The target is a nucleotidyltransferase domain-containing protein from a Planctomycetota bacterium.

Target sequence: MNPDPASLEIARSFVRRAASDVRVVEGYLFGSRARGAATEESDFDILLVSPDFEGVKPHKRPVPLFRHWDYSVSGLDLLCFTPEEFSRSRGMLSIVADVLPTAVPLHP

Starting nanobody, numbered sequentially along the chain: DVQLVESGGGLVQPGGSLRLSCAYSGSTYSIDAVDWYRQAPGKERELVAGIYNWGDDDADSTNYADSVKGRFTISRDSAKNTVYLQMNSLKPEDTAVYYCNALEGEGWTNNQYWGQGTQVTVSS

The predicted pose of the binder on its target:
């Protein structure tokens, strides 16, 4: 629940830069960094919701956004959903339903 | 797993040129992007150039760091599973280990792989 302030600022800075390319309607930090269980080597786990992902295959959605990431920090895992997919996934057994209870919002 | 082998590094005088190669193999899924990063001693790893396919067509998109625009060109030879970085008008500040990075994906899976790096030294 309590990410360190540096992790939170790094994640928010990334989302701000990503928002220059796609309309980010929701963003979340999840995983060990969101739970306060991370080490310096832990990857960042970020989920983005954007209508601009419509018509783009899920694995391709993050590709242009990775350019905004500073890999000197650590690695990034990025999940990119449309609003409809995100809403649907919250109501069923899914990775979204699994991670969202401990996720930390990253409002642009 | 994807294997990446960089080659083409070396010592070159300022103003010279080098062509780096990144040969990739072993992918199970689509290779969505291949990027070149560089890291100088005591510096952060930085993106140099990337080549990627975001749509369903065969057309690749490219991007470049501002510091290398007009001097470096990234390209792909799909028949050889190789991405090239042509580096012209090299400067001492281009000295670094250059790494390629591949993004592989299918469905909701995204995997990243790094090469071992190749040293580029620009010195008189």
């Amino acid at each position: 629940m309590n990410p360190d302030p540096a992790s939170l600022e790094i994640a928010r800075s990334f989302v701000r830069r990503a928002a220059s390319d796609v309309r980010v309607v929701e963003g979340y930090l999840f995983g060990s960094r969101a739970r306060g269980a991370a080490t310096e080597e832990s990857d960042f786990d970020i989920l983005l919701v954007s209508p601009d992902f419509e018509g783009v295959k899920p694995h391709k959605r993050p590709v242009p956004l990775f350019r905004h990431w500073d890999y000197s920090v650590s690695g990034l895992d990025l999940l990119c959903f449309t609003p409809e997919e995100f809403s649907r996934s919250r109501g069923m057994l899914s990775i979204v339903a699994d991670v969202l209870p401990t996720a930390v919002p990253l409002h642009p | 797993d994807v294997q990446l082998v960089e080659s083409g590094g070396g010592l070159v005088q300022p103003g010279g040129s080098l062509r780096l190669s990144c040969a990739y193999s072993g992918s199970t899924y689509s290779i969505d992007a291949v990027d070149w990063y560089r890291q100088a001693p005591g510096k952060e790893r930085e993106l140099v150039a990337g080549i990627y396919n975001w749509g369903d067509d065969d057309a690749d998109s490219t991007n470049y760091a501002d510091s290398v625009k007009g001097r470096f060109t990234i390209s792909r030879d799909s028949a050889k599973n190789t991405v090239y970085l042509q580096m012209n008008s090299l400067k001492p500040e281009d000295t670094a280990v250059y790494y390629c990075n591949a993004l592989e994906g299918e469905g909701w899976t995204n995997n990243q792989y790094w090469g071992q790096g190749t040293q580029v030294t620009v010195s008189s």

All structures and binding effects here are computed, and only experiments could confirm them.

## Step 1

Problem: What happens when the starting nanobody takes S30->N in CDR1 and D56->Y in CDR2?

Solution: It is predicted to bind worse, so the start remains the working design. Position 30 gives up a faint contact with target H59. Binder D56 has no stable partner, whereas Y56 rests against target G55. That new contact evidently does not compensate, though the contacts leave the loss largely unexplained.

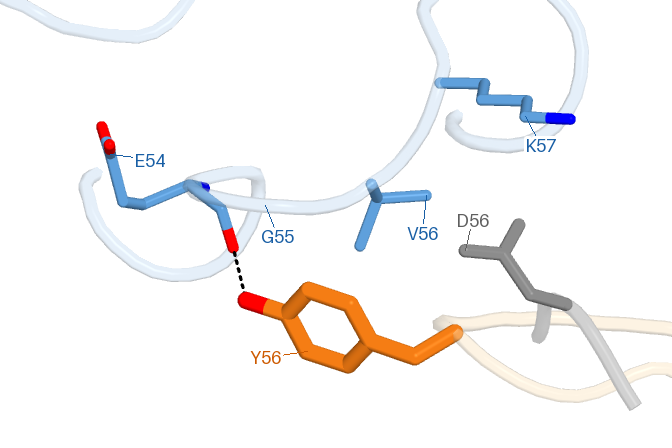
D56->Y near target G55 and V56, with the old side chain gray, the new one orange and target residues blue. These views use one predicted model apiece and draw its polar contacts as dashes; the text counts only contacts that most of the models share.

## Step 2

Problem: How does the working design respond to N53->F and D56->T in CDR2, with L103->N in CDR3?

Solution: Predicted binding is about the same, and none is kept. Binder F53 cannot make asparagine's hydrogen bond to target K60, and position 56 stays unengaged. N103 retains leucine's contact with target F66 but loses V63. Binder W54 also loses target V56 and its bond to the K60 backbone. Why these losses cost so little is unclear.

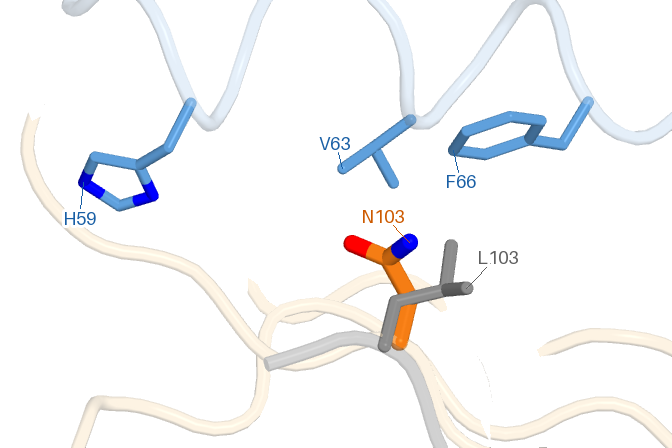
L103->N beside target H59, V63 and F66.

## Step 3

Problem: What follows from D32->Y in CDR1, plus W108->F and Q112->Y in CDR3?

Solution: The variant is predicted to bind far worse, has no reliable placement on the target, and is dropped. In the working design, D32 hydrogen-bonds to target H59 and touches V63, W108 lies against target P58, F81 and E85, and Q112 bonds to target Y71 and the L76 backbone. Bulky tyrosines may disrupt those polar contacts, but no single mutation can be blamed.

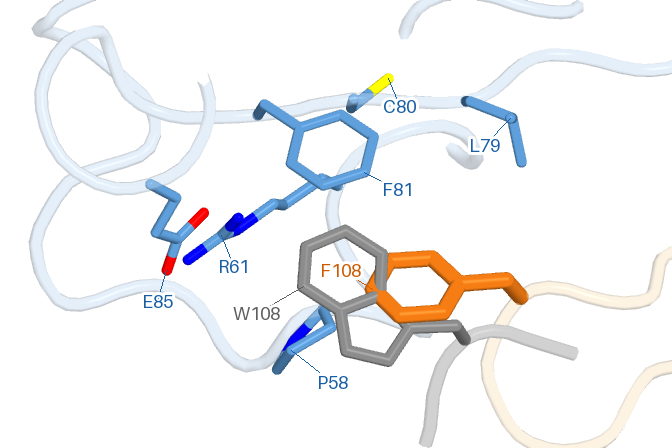
W108->F among target P58, F81 and E85.

## Step 4

Problem: What is the effect of W54->Y in CDR2 together with N110->T in CDR3?

Solution: The pair is predicted to improve binding and enters the working design. Y54 keeps tryptophan's contacts with target V56, K60, R61 and P64, though not its hydrogen bond to the K60 backbone. T110 preserves asparagine's bond to the target H59 backbone while shifting its packing from H59 and P62 to F66. Threonine plausibly suits this spot by offering both a hydroxyl and a methyl group, although either mutation could supply the gain.

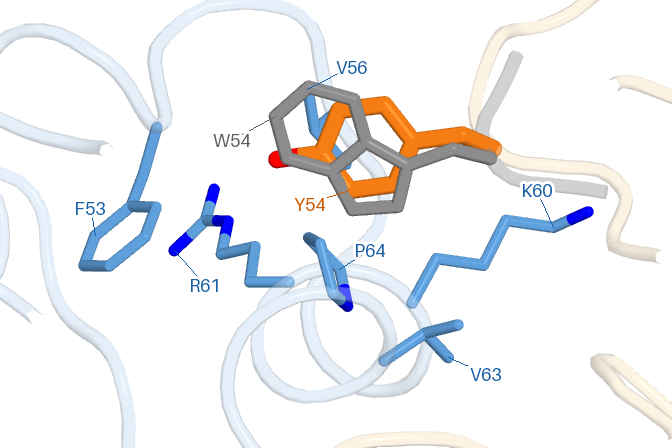
W54->Y beside target V56, K60, R61 and P64.

## Step 5

Problem: How do A33->S in CDR1 and G107->L in CDR3 affect the working design?

Solution: They are predicted to impair binding and are discarded. S33 grazes target V63, as alanine does, and also R67. L107 keeps glycine's backbone-to-backbone hydrogen bond with target H59. The losses lie elsewhere: binder D32 gains contact with target V63 but loses a salt bridge to K60, and binder N53 loses a backbone hydrogen bond to that lysine. The larger side chains may nudge the loops out of position.

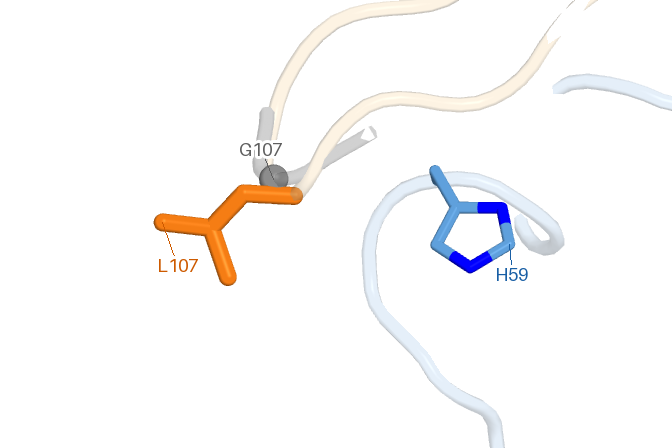
G107->L next to target H59.

## Step 6

Problem: What if A33->M in CDR1 accompanies L103->W and G107->N in CDR3?

Solution: This design is predicted to bind far worse and is set aside. It yields no dependable complex, so only the old contacts offer clues. Binder A33 and L103 both border target V63, L103 also meets F66, and G107 bonds to H59 through its backbone. Enlarging all three may overcrowd the face of this target helix.

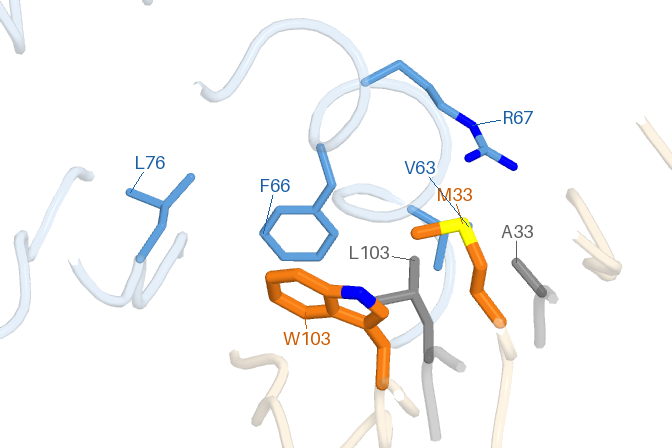
L103->W and A33->M near target V63, F66 and R67.

## Step 7

Problem: What comes of S30->A in CDR1 combined with W108->Y in CDR3?

Solution: Predicted binding is essentially unchanged, and the working design stands. A30 loses serine's light touch on target H59. Y108 covers target P58, F81 and E85 as tryptophan does, and adds a hydrogen bond to E85. A tyrosine hydroxyl is a natural partner for glutamate, yet the pair shows no net benefit.

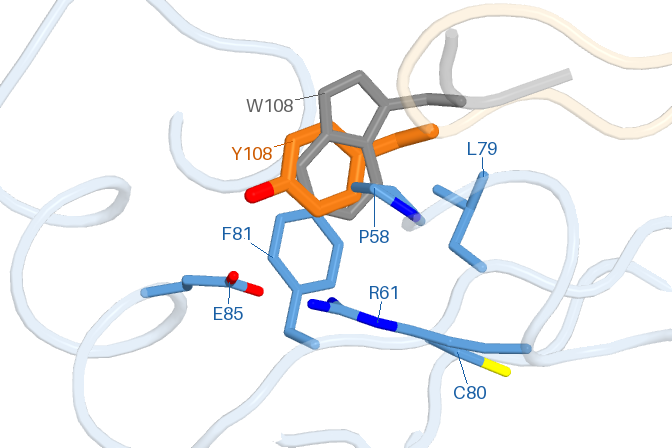
W108->Y among target P58, F81 and E85.

## Step 8

Problem: How does the nanobody fare with D32->L in CDR1 and T110->L in CDR3?

Solution: The leucines are predicted to impair binding severely, leave its position uncertain, and are not kept. Binder D32 provides a hydrogen bond to target H59 and a salt bridge to K60. T110 bonds to the H59 backbone while touching target F66. Leucine's hydrocarbon side chain can form neither kind of polar link, a likely reason for the drop.

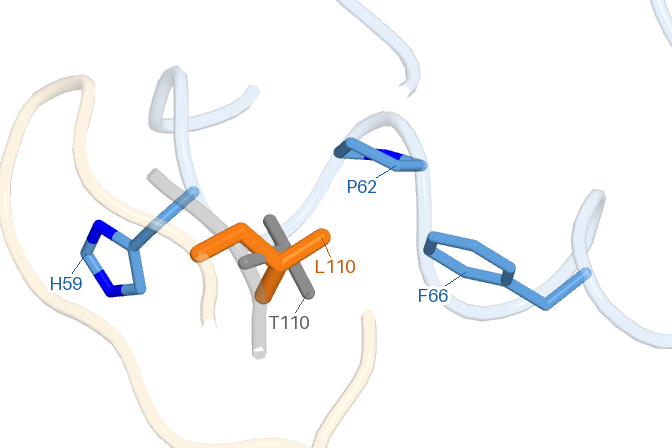
T110->L beside target H59, P62 and F66.

## Step 9

Problem: What results from D32->N in CDR1 and E106->Y in CDR3?

Solution: The variant is predicted to bind far worse and is rejected, with no trustworthy binding geometry. Asparagine resembles aspartate in shape but lacks the charge for a salt bridge to target K60. Binder E106 only skims target H59, which suggests that position 32 matters more, although the new tyrosine could also interfere.

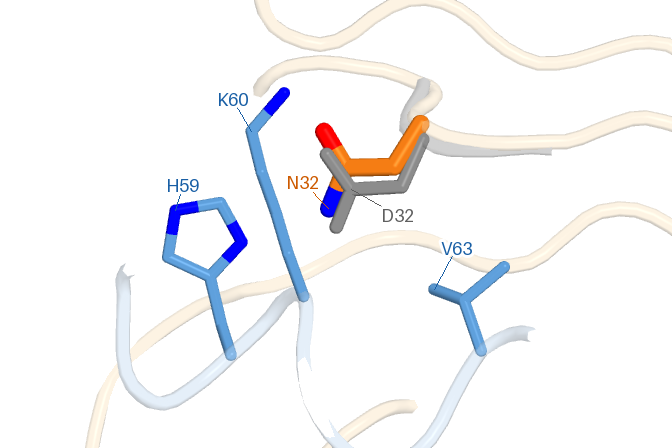
D32->N, overlaid on the working design's pose, near target H59, K60 and V63.

## Step 10

Problem: What do A33->I in CDR1 and G55->L in CDR2 do?

Solution: They are predicted to impair binding sharply, so neither carries forward. No convincing complex emerges. Binder A33 and G55 only brush target V63 and K60, respectively. Such sparse contact need not mean spare room: branched side chains may crowd their neighbors, and replacing glycine restricts the shapes a loop can adopt.

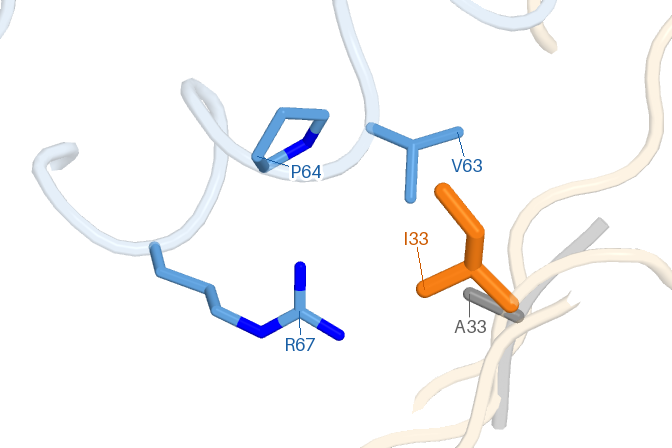
A33->I, overlaid on the working design's pose, near target V63, P64 and R67.

## Step 11

Problem: What is expected from D32->H in CDR1, with Y52->N and Y54->N in CDR2?

Solution: The nanobody is predicted to bind far worse and cannot be placed with confidence, so the working design stays. Histidine removes the negative charge facing target K60. Small asparagines replace the rings of binder Y52, against target V63 and R67, and binder Y54, against target V56, K60, R61 and P64. Lost charge and lost surface could both contribute.

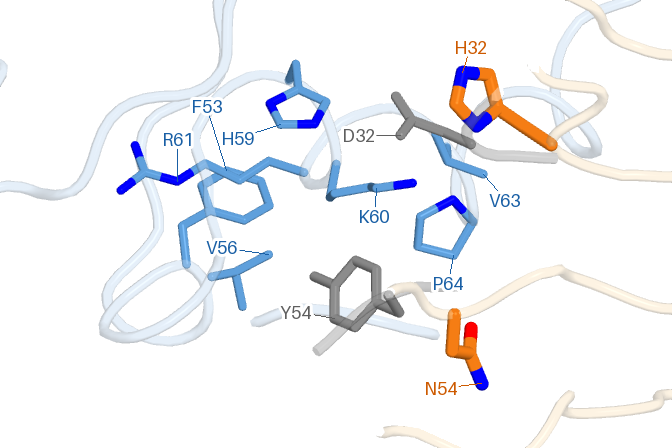
Y54->N and D32->H around target H59, K60, V63 and P64.

## Step 12

Problem: How do N53->S and G55->D in CDR2 work out alongside L103->Y in CDR3?

Solution: Together they are predicted to impair binding and are dropped. Binder S53 keeps the backbone hydrogen bond to target K60 but loses asparagine's side-chain bond. D55 finds no lasting partner where glycine grazes K60, and binder Y54 slips off target K60 and R61. Y103 meets target V63 and F66 just as leucine does, so the contacts point toward a loosened CDR2.

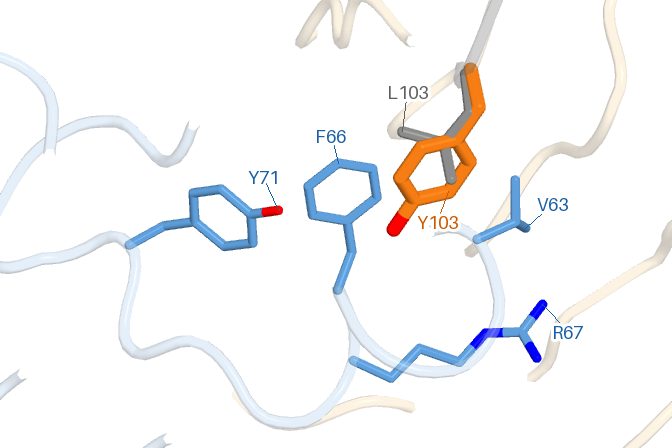
L103->Y beside target V63, F66, R67 and Y71.

## Step 13

Problem: What happens with Y52->Q and Y54->I in CDR2, plus G105->T in CDR3?

Solution: This combination is predicted to bind far worse, gives no credible pose, and is not adopted. Glutamine and isoleucine may poorly replace the flat rings lying along target V63, P64 and their neighbors. Binder G105 has only marginal contact with target H59, but threonine there could strain the loop.

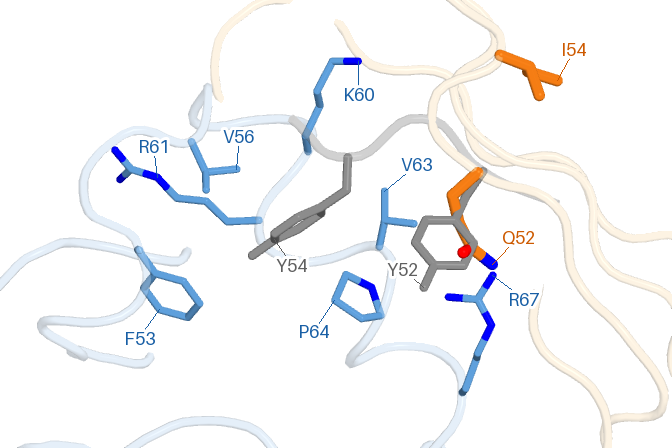
Y54->I and Y52->Q, overlaid on the working design's pose, near target K60, V63, P64 and R67.

## Step 14

Problem: What is the outcome of Y54->I in CDR2, with G105->S and T110->V in CDR3?

Solution: A large drop in binding is predicted, with no settled pose, and the mutations are discarded. Valine matches threonine's shape but lacks a hydroxyl to bond with the target H59 backbone. As in step 13, the binder also loses the Y54 ring and G105, so these shared changes are suspects too.

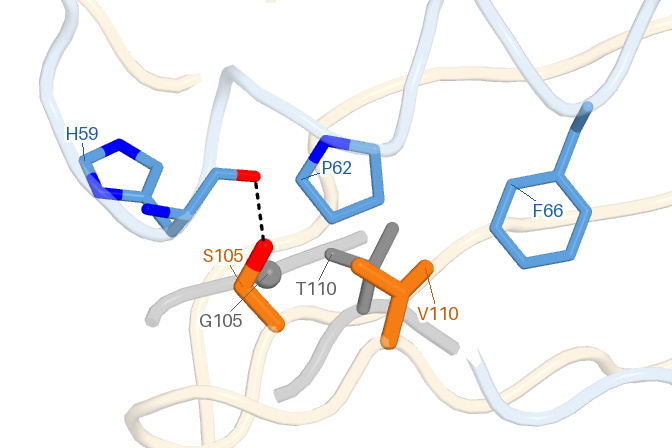
T110->V and G105->S near target H59, P62 and F66.

## Step 15

Problem: How does pairing L103->M with W108->Y, both in CDR3, affect the working design?

Solution: The result is predicted to bind better and becomes the working design. M103 keeps leucine's contacts with target V63 and F66, and Y108 again adds a hydrogen bond to target E85 while covering P58 and F81. Binder D32 now touches target K60 without a salt bridge. Since W108->Y brings no net gain in step 7, flexible methionine may fit the hydrophobic patch more closely, though S30->A clouds that comparison.

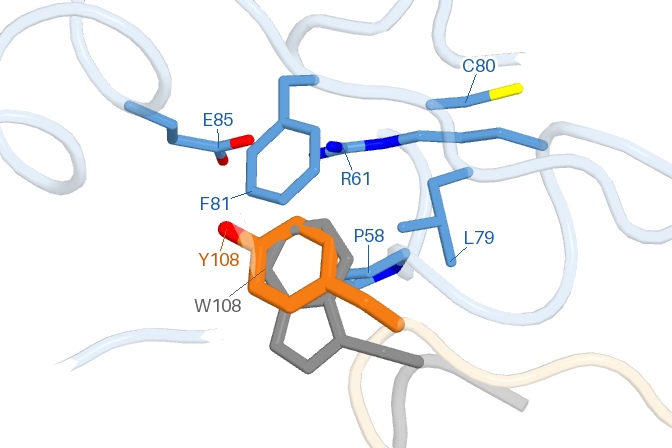
W108->Y with target P58, L79, F81 and E85.

## Step 16

Problem: What follows from A33->G in CDR1, N53->D in CDR2 and T109->R in CDR3?

Solution: They are predicted to improve binding, and all three are kept. Binder D53 turns a hydrogen bond with target K60 into a salt bridge and retains the backbone bond. Where T109 merely grazes target H59, R109 reaches a target strand, pairing with D77 and lying against L79. G33 gives up alanine's slight contact with target V63.

Elsewhere, binder D32 regains its K60 salt bridge, binder Y54 trades target V56 for V63, and binder Y52 leaves target R67. Better charge matching is a plausible explanation, but no mutation is isolated.

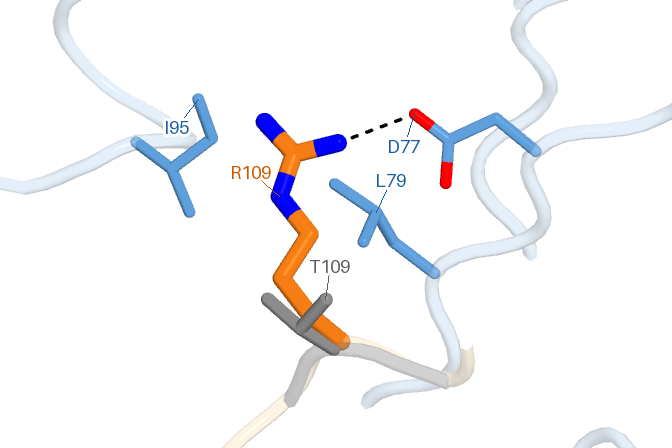
T109->R beside target D77, L79 and I95.

## What the predictions favor

The best design overall combines the mutations from steps 4, 15 and 16. It is predicted to bind far better than the start, with moderate confidence in the modelled interface.

Final nanobody: DVQLVESGGGLVQPGGSLRLSCAYSGSTYSIDGVDWYRQAPGKERELVAGIYDYGDDDADSTNYADSVKGRFTISRDSAKNTVYLQMNSLKPEDTAVYYCNAMEGEGYRTNQYWGQGTQVTVSS

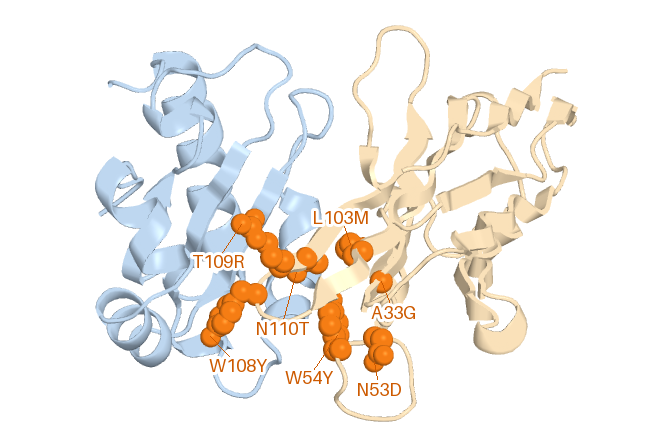
The final complex, with the target pale blue, the binder pale orange and side chains that differ from the start as orange spheres.

The predictions favor a binder that surrounds the target helix running from P58 to R67. Acidic binder residues at 32 and 53 pair with target K60, and D32 also bonds to H59. Tyrosines at binder 52 and 54 and methionine at 103 cover the hydrophobic surface of target V63, P64 and F66. Binder G107 and T110 hydrogen-bond to the H59 backbone.

Beyond that helix, the favored binder has tyrosine at 108 for target P58, F81 and E85, and arginine at 109 for target D77 and L79. Binder Q112 and framework residues Y37 and W114 hold target Y71.

The predictions discourage replacing binder D32, removing the rings at 52 and 54, making 110 purely hydrophobic, or enlarging 33, 55, 105 and 107. Each of these changes appears only in combination with others, so the individual warnings remain inferences.